A tyrosine on one of the target's helices is the most distinctive residue of this binding site, which extends from a helical region onto neighboring strands. The target was a DUF4878 domain-containing protein from Prevotellaceae, possibly a single domain of it, and the binder was an 85-residue minibinder. All structures and binding effects described here were computed, not measured.

Target sequence: MKNLLYLAIAFLVLSACSQASPEEEAAKAAQGYYARLLDNSPEDFLKGRVGADSLPEAYKAQLLKNYQQYMEEMVETHGGIREVRVSENTGYRDTTQNLTYVFLMLCFNDSTQEEVTVPMLNVSGEWKMK

Starting binder: SEETRRILRRELSQLRSRIEQAIREAAAAPDAGSPAGRAKRRRLIRRRRQVEDLQRALPSGSMSPAVLFMKLHWVEAAFEAIMRQ

Folding the sequences together gives this model.
């Protein structure tokens, strides 16, 4: 009887310890969007932007072209992006503007890396890039 | 194009000016000498250096306009994150 109670308490504690903060959820979402760029899916990267479905078609086409050109140049200059990591800083929230700033690390095949800052908005429970 | 280069030059100059103003304000703040004030100033100086690098890359042609727009956006977001902490 008491052993089952301790197991239930341990499970609840592990579940509570595994719950992501809003900042961690935003970071995981941003990492997922940037992974679409790495996987040569710039359309899916664009869809991660707030209001993307409302953008004029010509403007979306220009954004996709820019994303593709950026990735091609990263191949030429750094051997391409090998991995996108969440930086050791998980980010912070600015509730006055409904923003969470996320820090990602773009890790290149030439062993260099670049930290990028991604402003994230929560829109109806879904994290989107600003 | 020349129009694109003019836009990038203007945007980089404006961002650099915003960062330089923020550095002056941080240096004049009551907490400028504290560990937090010094850290804020170091982060702002790093962002100014990033903008200076992009400003040099523009006339040299070492970065395409697409790469410059991406990096400009990231530096601007990093600057705004510092100012909203």
């Amino acid at each position: 009887m008491k052993n089952l109670l301790y197991l239930a308490i341990a499970f609840l504690v592990l579940s509570a310890c595994s719950q992501a903060s809003p900042e961690e959820e935003a970071a995981k979402a941003a990492q997922g969007y940037y992974a679409r760029l790495l996987d040569n899916s710039p359309e899916d990267f664009l869809k991660g932007r707030v209001g993307a479905d409302s953008l004029p078609e010509a403007y979306k086409a220009q954004l996709l072209k820019n994303y593709q050109q950026y990735m091609e140049e990263m191949v030429e200059t750094h051997g391409g992006i090998r991995e996108v990591r969440v930086s050791e800083n998980t980010g912070y929230r600015d509730t006055t503007q409904n923003l969470t700033y996320v820090f990602l690390m773009l890790c290149f095949n030439d062993s260099t890396q670049e930290e990028v800052t991604v402003p994230m908005l929560n829109v109806s429970g879904e994290w989107k890039m600003k | 194009s020349e129009e694109t280069r003019r836009i990038l030059r203007r945007e980089l100059s404006q961002l650099r000016s915003r960062i330089e103003q923020a550095i002056r304000e941080a240096a004049a703040a009551p907490d400028a000498g504290s560990p937090a004030g010094r850290a804020k100033r170091r982060r702002l100086i790093r962002r100014r250096r990033q903008v200076e690098d992009l400003q040099r890359a523009l006339p040299s042609g070492s970065m395409s306009p697409a790469v410059l727009f991406m990096k400009l956006h990231w530096v601007e977001a990093a600057f705004e994150a510092i100012m909203r902490q």

The starting binder lay along the site with its third helix. Near one end, its V67, M70 and W74 surrounded that tyrosine, target Y70, while its K71 formed a salt bridge with target E114. Farther along, its A77, A81 and R84 faced the strands. Each candidate carried binder mutations and was compared with the parent sequence, the best design up to that point.

## Candidate 1

With A78M+A81I, predicted affinity was preserved. Binder A78 had only grazed target T117, whereas methionine reached target F103. Isoleucine at 81 also touched F103 but gave up the backbone hydrogen bond to target Y92, so gains and losses may have canceled. The parent sequence was retained.

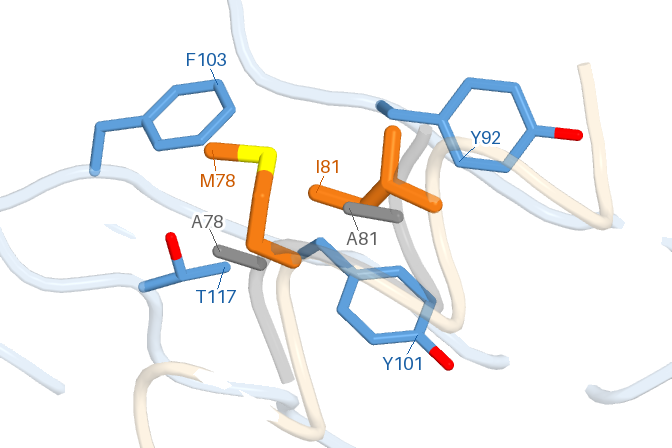
A78M+A81I near target Y92, Y101, F103 and T117, with old side chains gray, new ones orange and target residues blue. Throughout, dashed lines are the polar contacts of just the one model drawn; the text goes by what most predictions agree on, which may be fewer bonds.

## Candidate 2

Applied to the parent sequence, W74R+A81M strongly disfavored predicted binding. The tryptophan had hydrogen-bonded to target Y34 and packed against Y34, Y70, L106 and V116. Arginine bonded to target Y70 and E114 but left Y34 and L106, while methionine lost the backbone bond to target Y92. Burying a charge among largely nonpolar residues may have been costly.

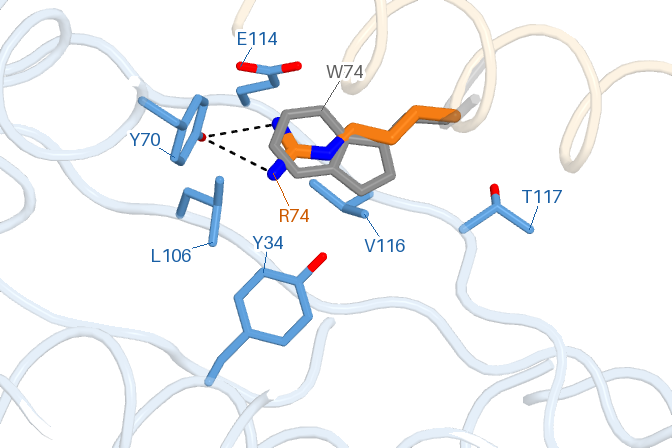
W74R among target Y34, Y70, L106, E114 and V116.

## Candidate 3

S64Y+K71N likely made a far poorer binder, for which no reliable binding geometry was predicted. The mutations removed the serine that hydrogen-bonded to target E73 and the lysine that paired with target E114. Neutral asparagine cannot form a salt bridge, although the tyrosine could also have been responsible.

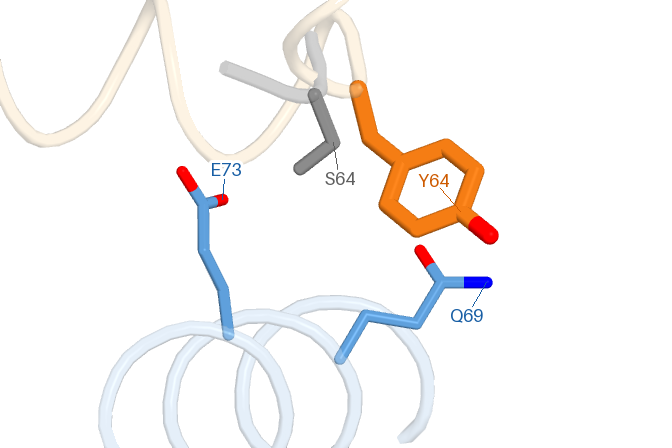
S64Y beside target Q69 and E73.

## Candidate 4

For A77E+Q85D, computed affinity decreased relative to the parent sequence. Position 77 still lay against target T117 and P119, and position 85 against target Y92, but binder R84 lost its hydrogen bond to target Y101. A carboxylate may be poorly suited to the uncharged surface that alanine had covered.

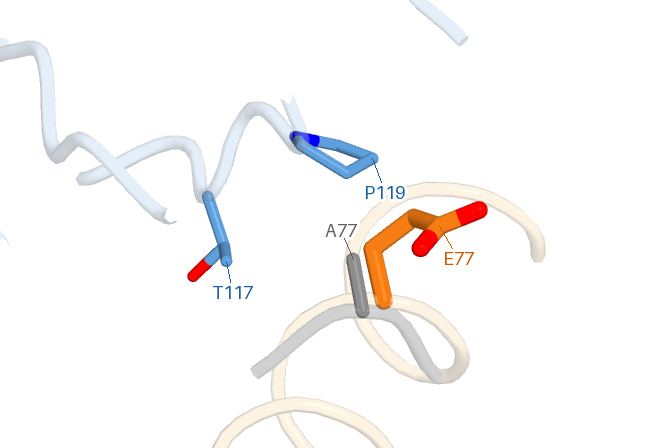
A77E against target T117 and P119.

## Candidate 5

Predicted affinity following A77I+Q85V turned out much lower. Isoleucine added target Y101 to alanine's contacts, and valine stayed against target Y92. However, binder R84 lost its hydrogen bonds to target Q97 and Y101, and binder V67 left target M74, suggesting that the helix had shifted.

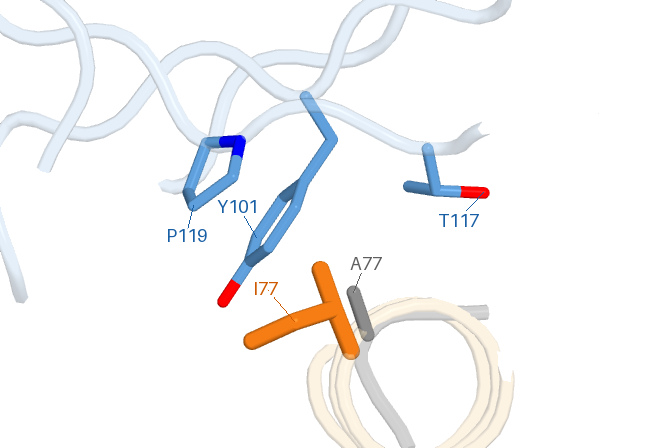
A77I near target Y101, T117 and P119.

## Candidate 6

With A77Q+A81K, predicted affinity fell sharply. The complex could not be modelled with confidence, so the new contacts were unknown. Both alanines had sat close against the target's strands, where long polar side chains might struggle to find room or stay hydrated.

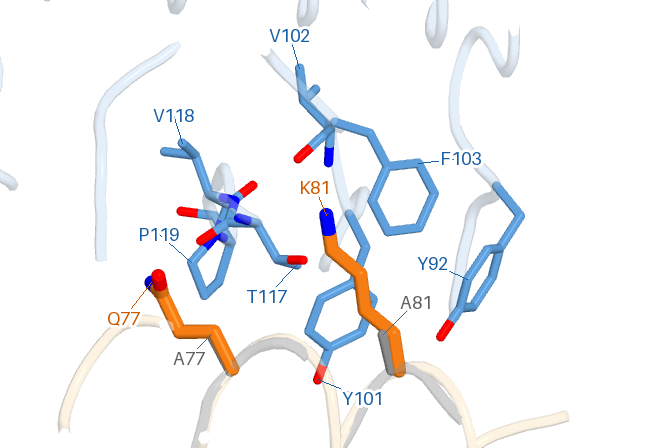
A77Q+A81K laid onto the parent's pose, near target Y92, Y101, F103, T117 and P119.

## Candidate 7

A77L+A81Y was predicted to be binding-neutral, and the parent sequence stood. Leucine kept contact with target P119 but not T117. Tyrosine lost the backbone bond to target Y92 while extending its packing to F103 and T117. The strand surface could therefore accommodate some larger side chains, though without net benefit.

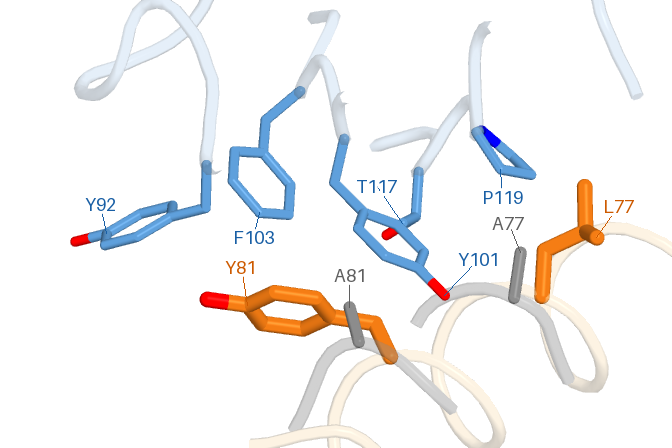
A77L+A81Y against target Y92, Y101, F103, T117 and P119.

## Candidate 8

V67M+E80D likely gave a poorer binder than the parent sequence. Methionine touched the same target residues as valine (Y70, E73 and M74), and either acid at 80 only brushed target Y101. Binder R84 lost its hydrogen bonds to target Q97 and Y101, but the contacts at the mutated positions did not explain the decline.

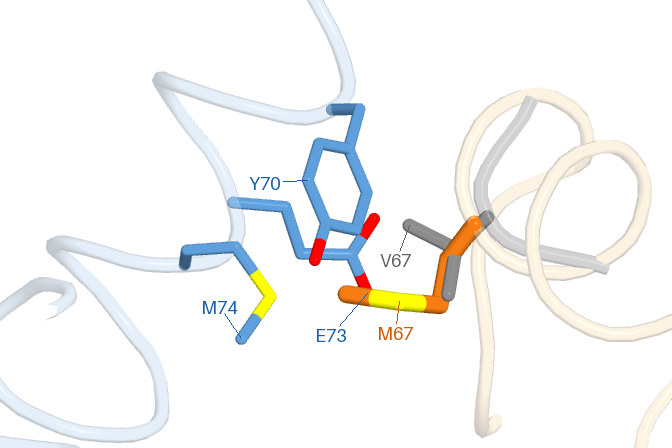
V67M against target Y70, E73 and M74.

## Candidate 9

For S64K+W74Q, computed affinity matched that of the parent sequence, which was kept. Lysine exchanged serine's hydrogen bond to target E73 for a salt bridge with target E72. Glutamine replaced all of tryptophan's contacts with a hydrogen bond to target Y70. The large aromatic ring thus appeared dispensable, at least alongside K64.

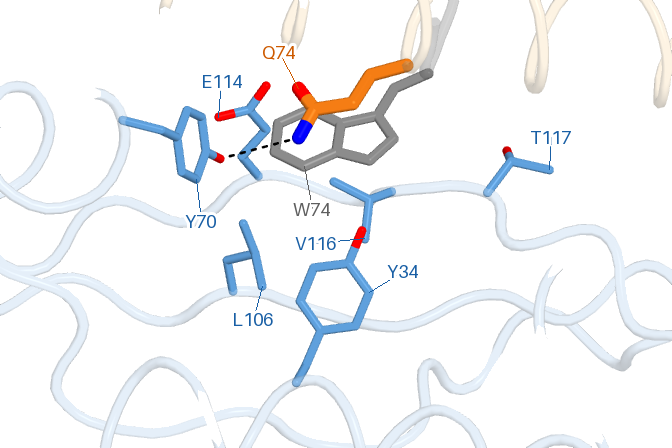
W74Q among target Y34, Y70, L106, E114 and V116.

## Candidate 10

Predicted affinity following S64A+A77I was lower. Alanine rested against target Q69 but could not reproduce serine's bond to target E73, and isoleucine covered target T117 and P119 as A77 had. Binder R47 gained a salt bridge with target E115, while binder R84 again lost its hydrogen bonds. Both candidates containing A77I had scored poorly, hinting that its branched side chain fitted badly.

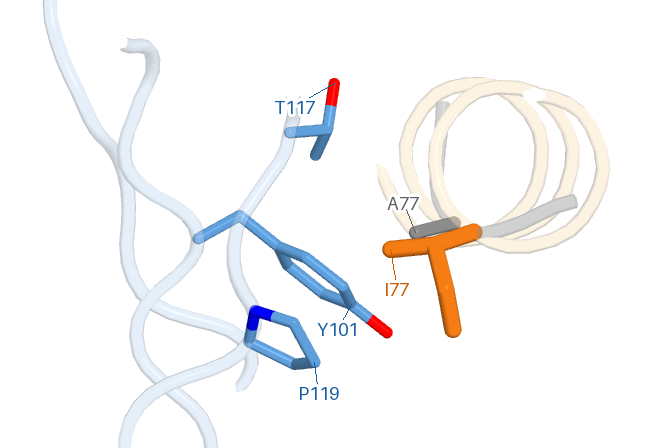
A77I beside target Y101, T117 and P119.

## Candidate 11

With V67W+W74V, predicted affinity dropped steeply, and no dependable pose emerged. The exchange put a bulky ring where valine had fitted against target Y70, E73 and M74. It also left position 74 unable to hydrogen-bond through its side chain, as tryptophan and glutamine had. Either change could have disturbed the fit.

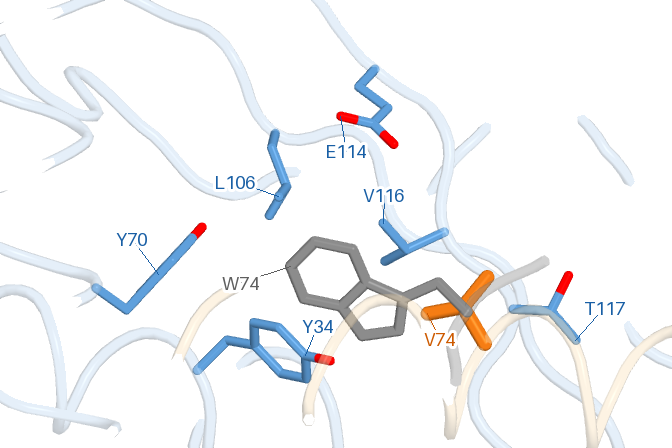
W74V near target Y34, Y70, L106, E114 and V116.

## Candidate 12

Applied to the parent sequence, S64K+M70I favored predicted binding. Isoleucine kept methionine's packing against target Y67 and Y70 and added target N66, perhaps because its compact, branched shape suited this surface. Lysine lay only loosely near target E73 and E76, where its charge may still have helped, and binder R47 paired with target E115. Neither mutation could be credited alone, and both were carried into the new parent sequence.

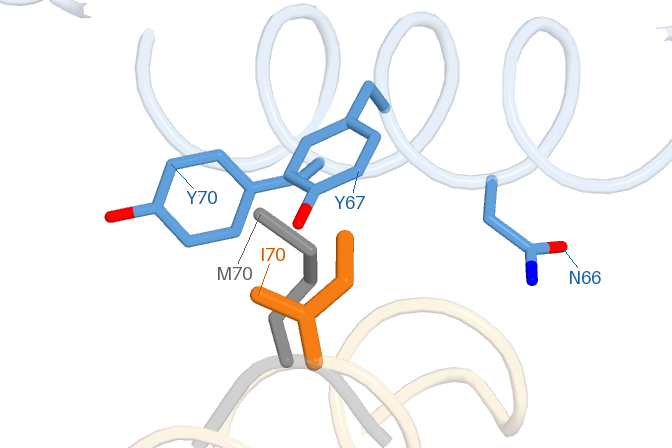
M70I against target N66, Y67 and Y70.

## Candidate 13

A81L+R84F likely produced a much poorer binder than the new parent sequence. Leucine added target Y92 to alanine's packing against Y101 and F103. Phenylalanine gave up arginine's hydrogen bond to target Q97 and its contact with Y101, resting on target D94 instead. A large nonpolar ring beside that carboxylate may have been unfavorable, and the salt bridge from binder R47 was also lost.

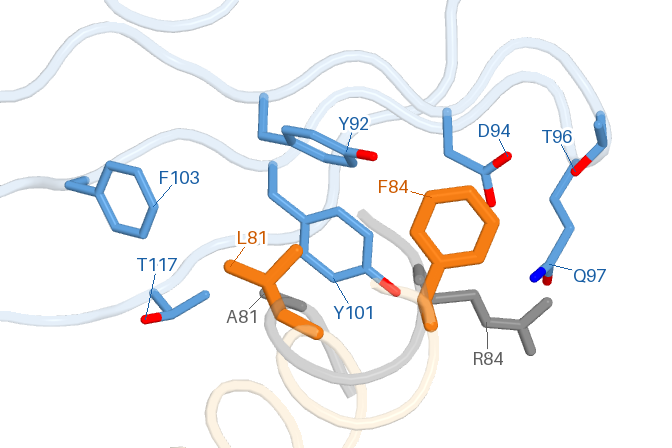
A81L+R84F near target Y92, D94, Q97, Y101 and F103.

## Candidate 14

For R47Y+E80K, computed affinity decreased. Tyrosine, on the binder's second helix, made only marginal contact with target E115, with which arginine had formed a salt bridge. Lysine at 80 remained as peripheral as glutamate, and binder R84 no longer packed against target Y101. The lost charge pair was a plausible contributor.

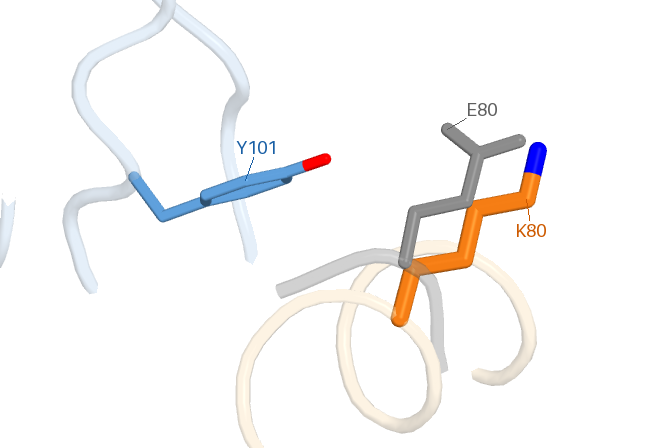
E80K beside target Y101.

## Candidate 15

Predicted affinity following I70L+R84T turned out lower. Leucine touched only target Y70, losing isoleucine's contacts with target N66 and Y67. Threonine packed against target D94 and Y101 but made no bond to Q97. Because leucine and isoleucine are isomers, the reduced packing suggested that shape mattered at position 70.

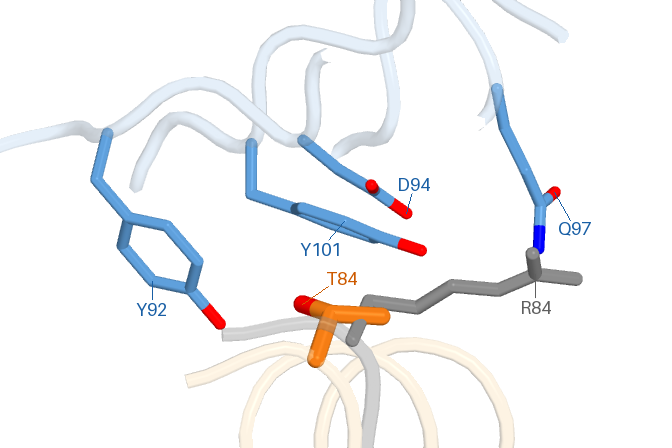
R84T near target Y92, D94, Q97 and Y101.

## Candidate 16

With W74Q+R84A, predicted affinity climbed. Glutamine again traded tryptophan's broad contacts for a hydrogen bond to target Y70, and alanine lay against target D94 and Y101 without arginine's bond to Q97. Binder K64 now paired with target E72 and the A81 backbone bonded to target Y92, although the salt bridge from binder R47 disappeared. The smaller side chains may have let the helix seat better. The pair was carried forward into the parent sequence.

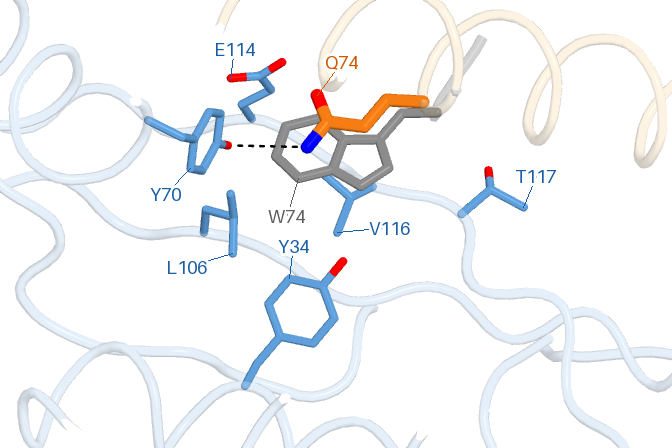
W74Q surrounded by target Y34, Y70, L106, E114 and V116.

## Candidate 17

F69Y+E80D was binding-neutral in the prediction, leaving the parent sequence unchanged. The ring at 69 went from grazing target N66 to grazing target Y59, and aspartate packed against target Y101 more closely than glutamate had. Both changes were conservative and lay at the rim of the interface, which probably explained the tolerance.

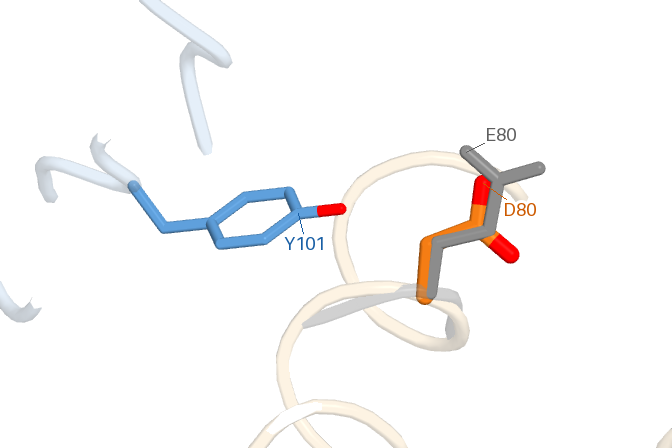
E80D beside target Y101.

## Candidate 18

I70W+A81S likely gave a poorer binder. Tryptophan reached target L37 and F45 but left N66, while serine kept the backbone bond to target Y92 and lost contact with F103. Binder K71 lost its salt bridge with target E114, and binder Q74 its bond to target Y70. The larger ring may have gained packing at the expense of its neighbors.

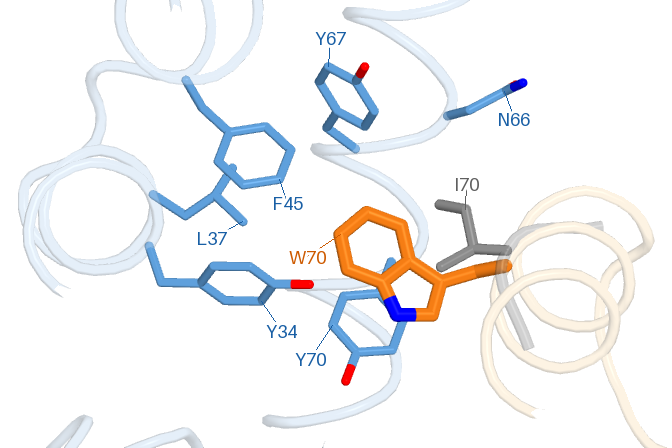
I70W among target L37, F45, N66, Y67 and Y70.

## Candidate 19

For A66S+V67T, computed affinity decreased relative to the parent sequence. Both residues kept their packing and added hydrogen bonds, serine to target Q69 and threonine to target E73, but binder Q74 lost its bond to target Y70. The new hydroxyls may not have repaid the cost of shedding water, and both residues favor helices less than those they replaced.

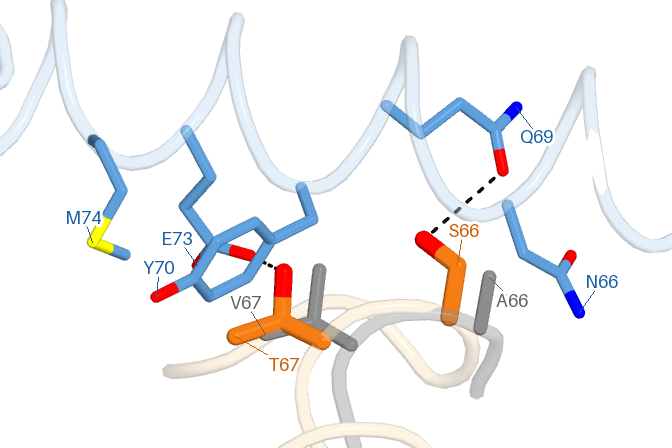
A66S+V67T against target N66, Q69, Y70 and E73.

## Final design and site preferences

The best design overall was candidate 16, which carried S64K+M70I+W74Q+R84A. It was predicted to bind better than the starting binder, and its interface was modelled with confidence.

Final binder: SEETRRILRRELSQLRSRIEQAIREAAAAPDAGSPAGRAKRRRLIRRRRQVEDLQRALPSGSMKPAVLFIKLHQVEAAFEAIMAQ

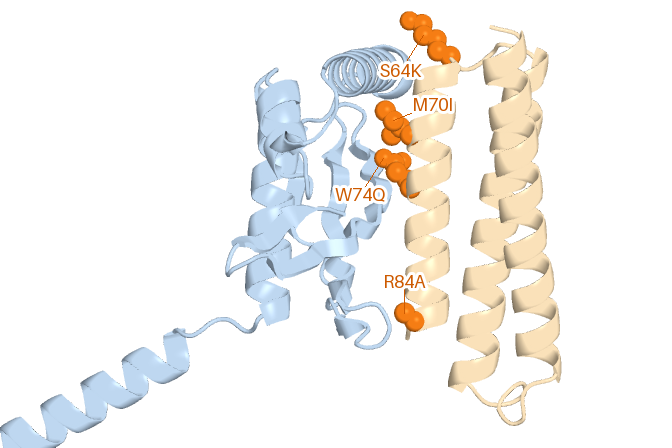
The final complex, with the target pale blue, the binder pale orange and side chains that differ from the start as orange spheres.

Because mutations came in pairs, preferences at single positions remain inferences. Against the target's helical region, the predictions favored compact nonpolar binder residues: alanine at 66, valine at 67 and isoleucine at 70, together covering target N66, Y67, Q69, Y70 and E73. Around these they favored lysines at 64 and 71, paired with target E72 and E114, and a neutral glutamine at 74, hydrogen-bonded to target Y70.

Along the strands, the predictions favored binder alanines at 77, 81 and 84, lying against target T117 and P119, Y101 and F103, and D94 and Y101, respectively. The backbone at 81 bonded to target Y92, against which binder Q85 also packed. Some larger residues were tolerated at 77, 78 and 81, but brought no predicted gain.

The predictions argued against polar or β-branched residues at 77, arginine or valine at 74, leucine or tryptophan at 70, phenylalanine at 84, hydroxyls at 66 and 67, and loss of the lysine at 71. Overall, they favored a closely fitting helix with a few well-placed polar partners over added bulk.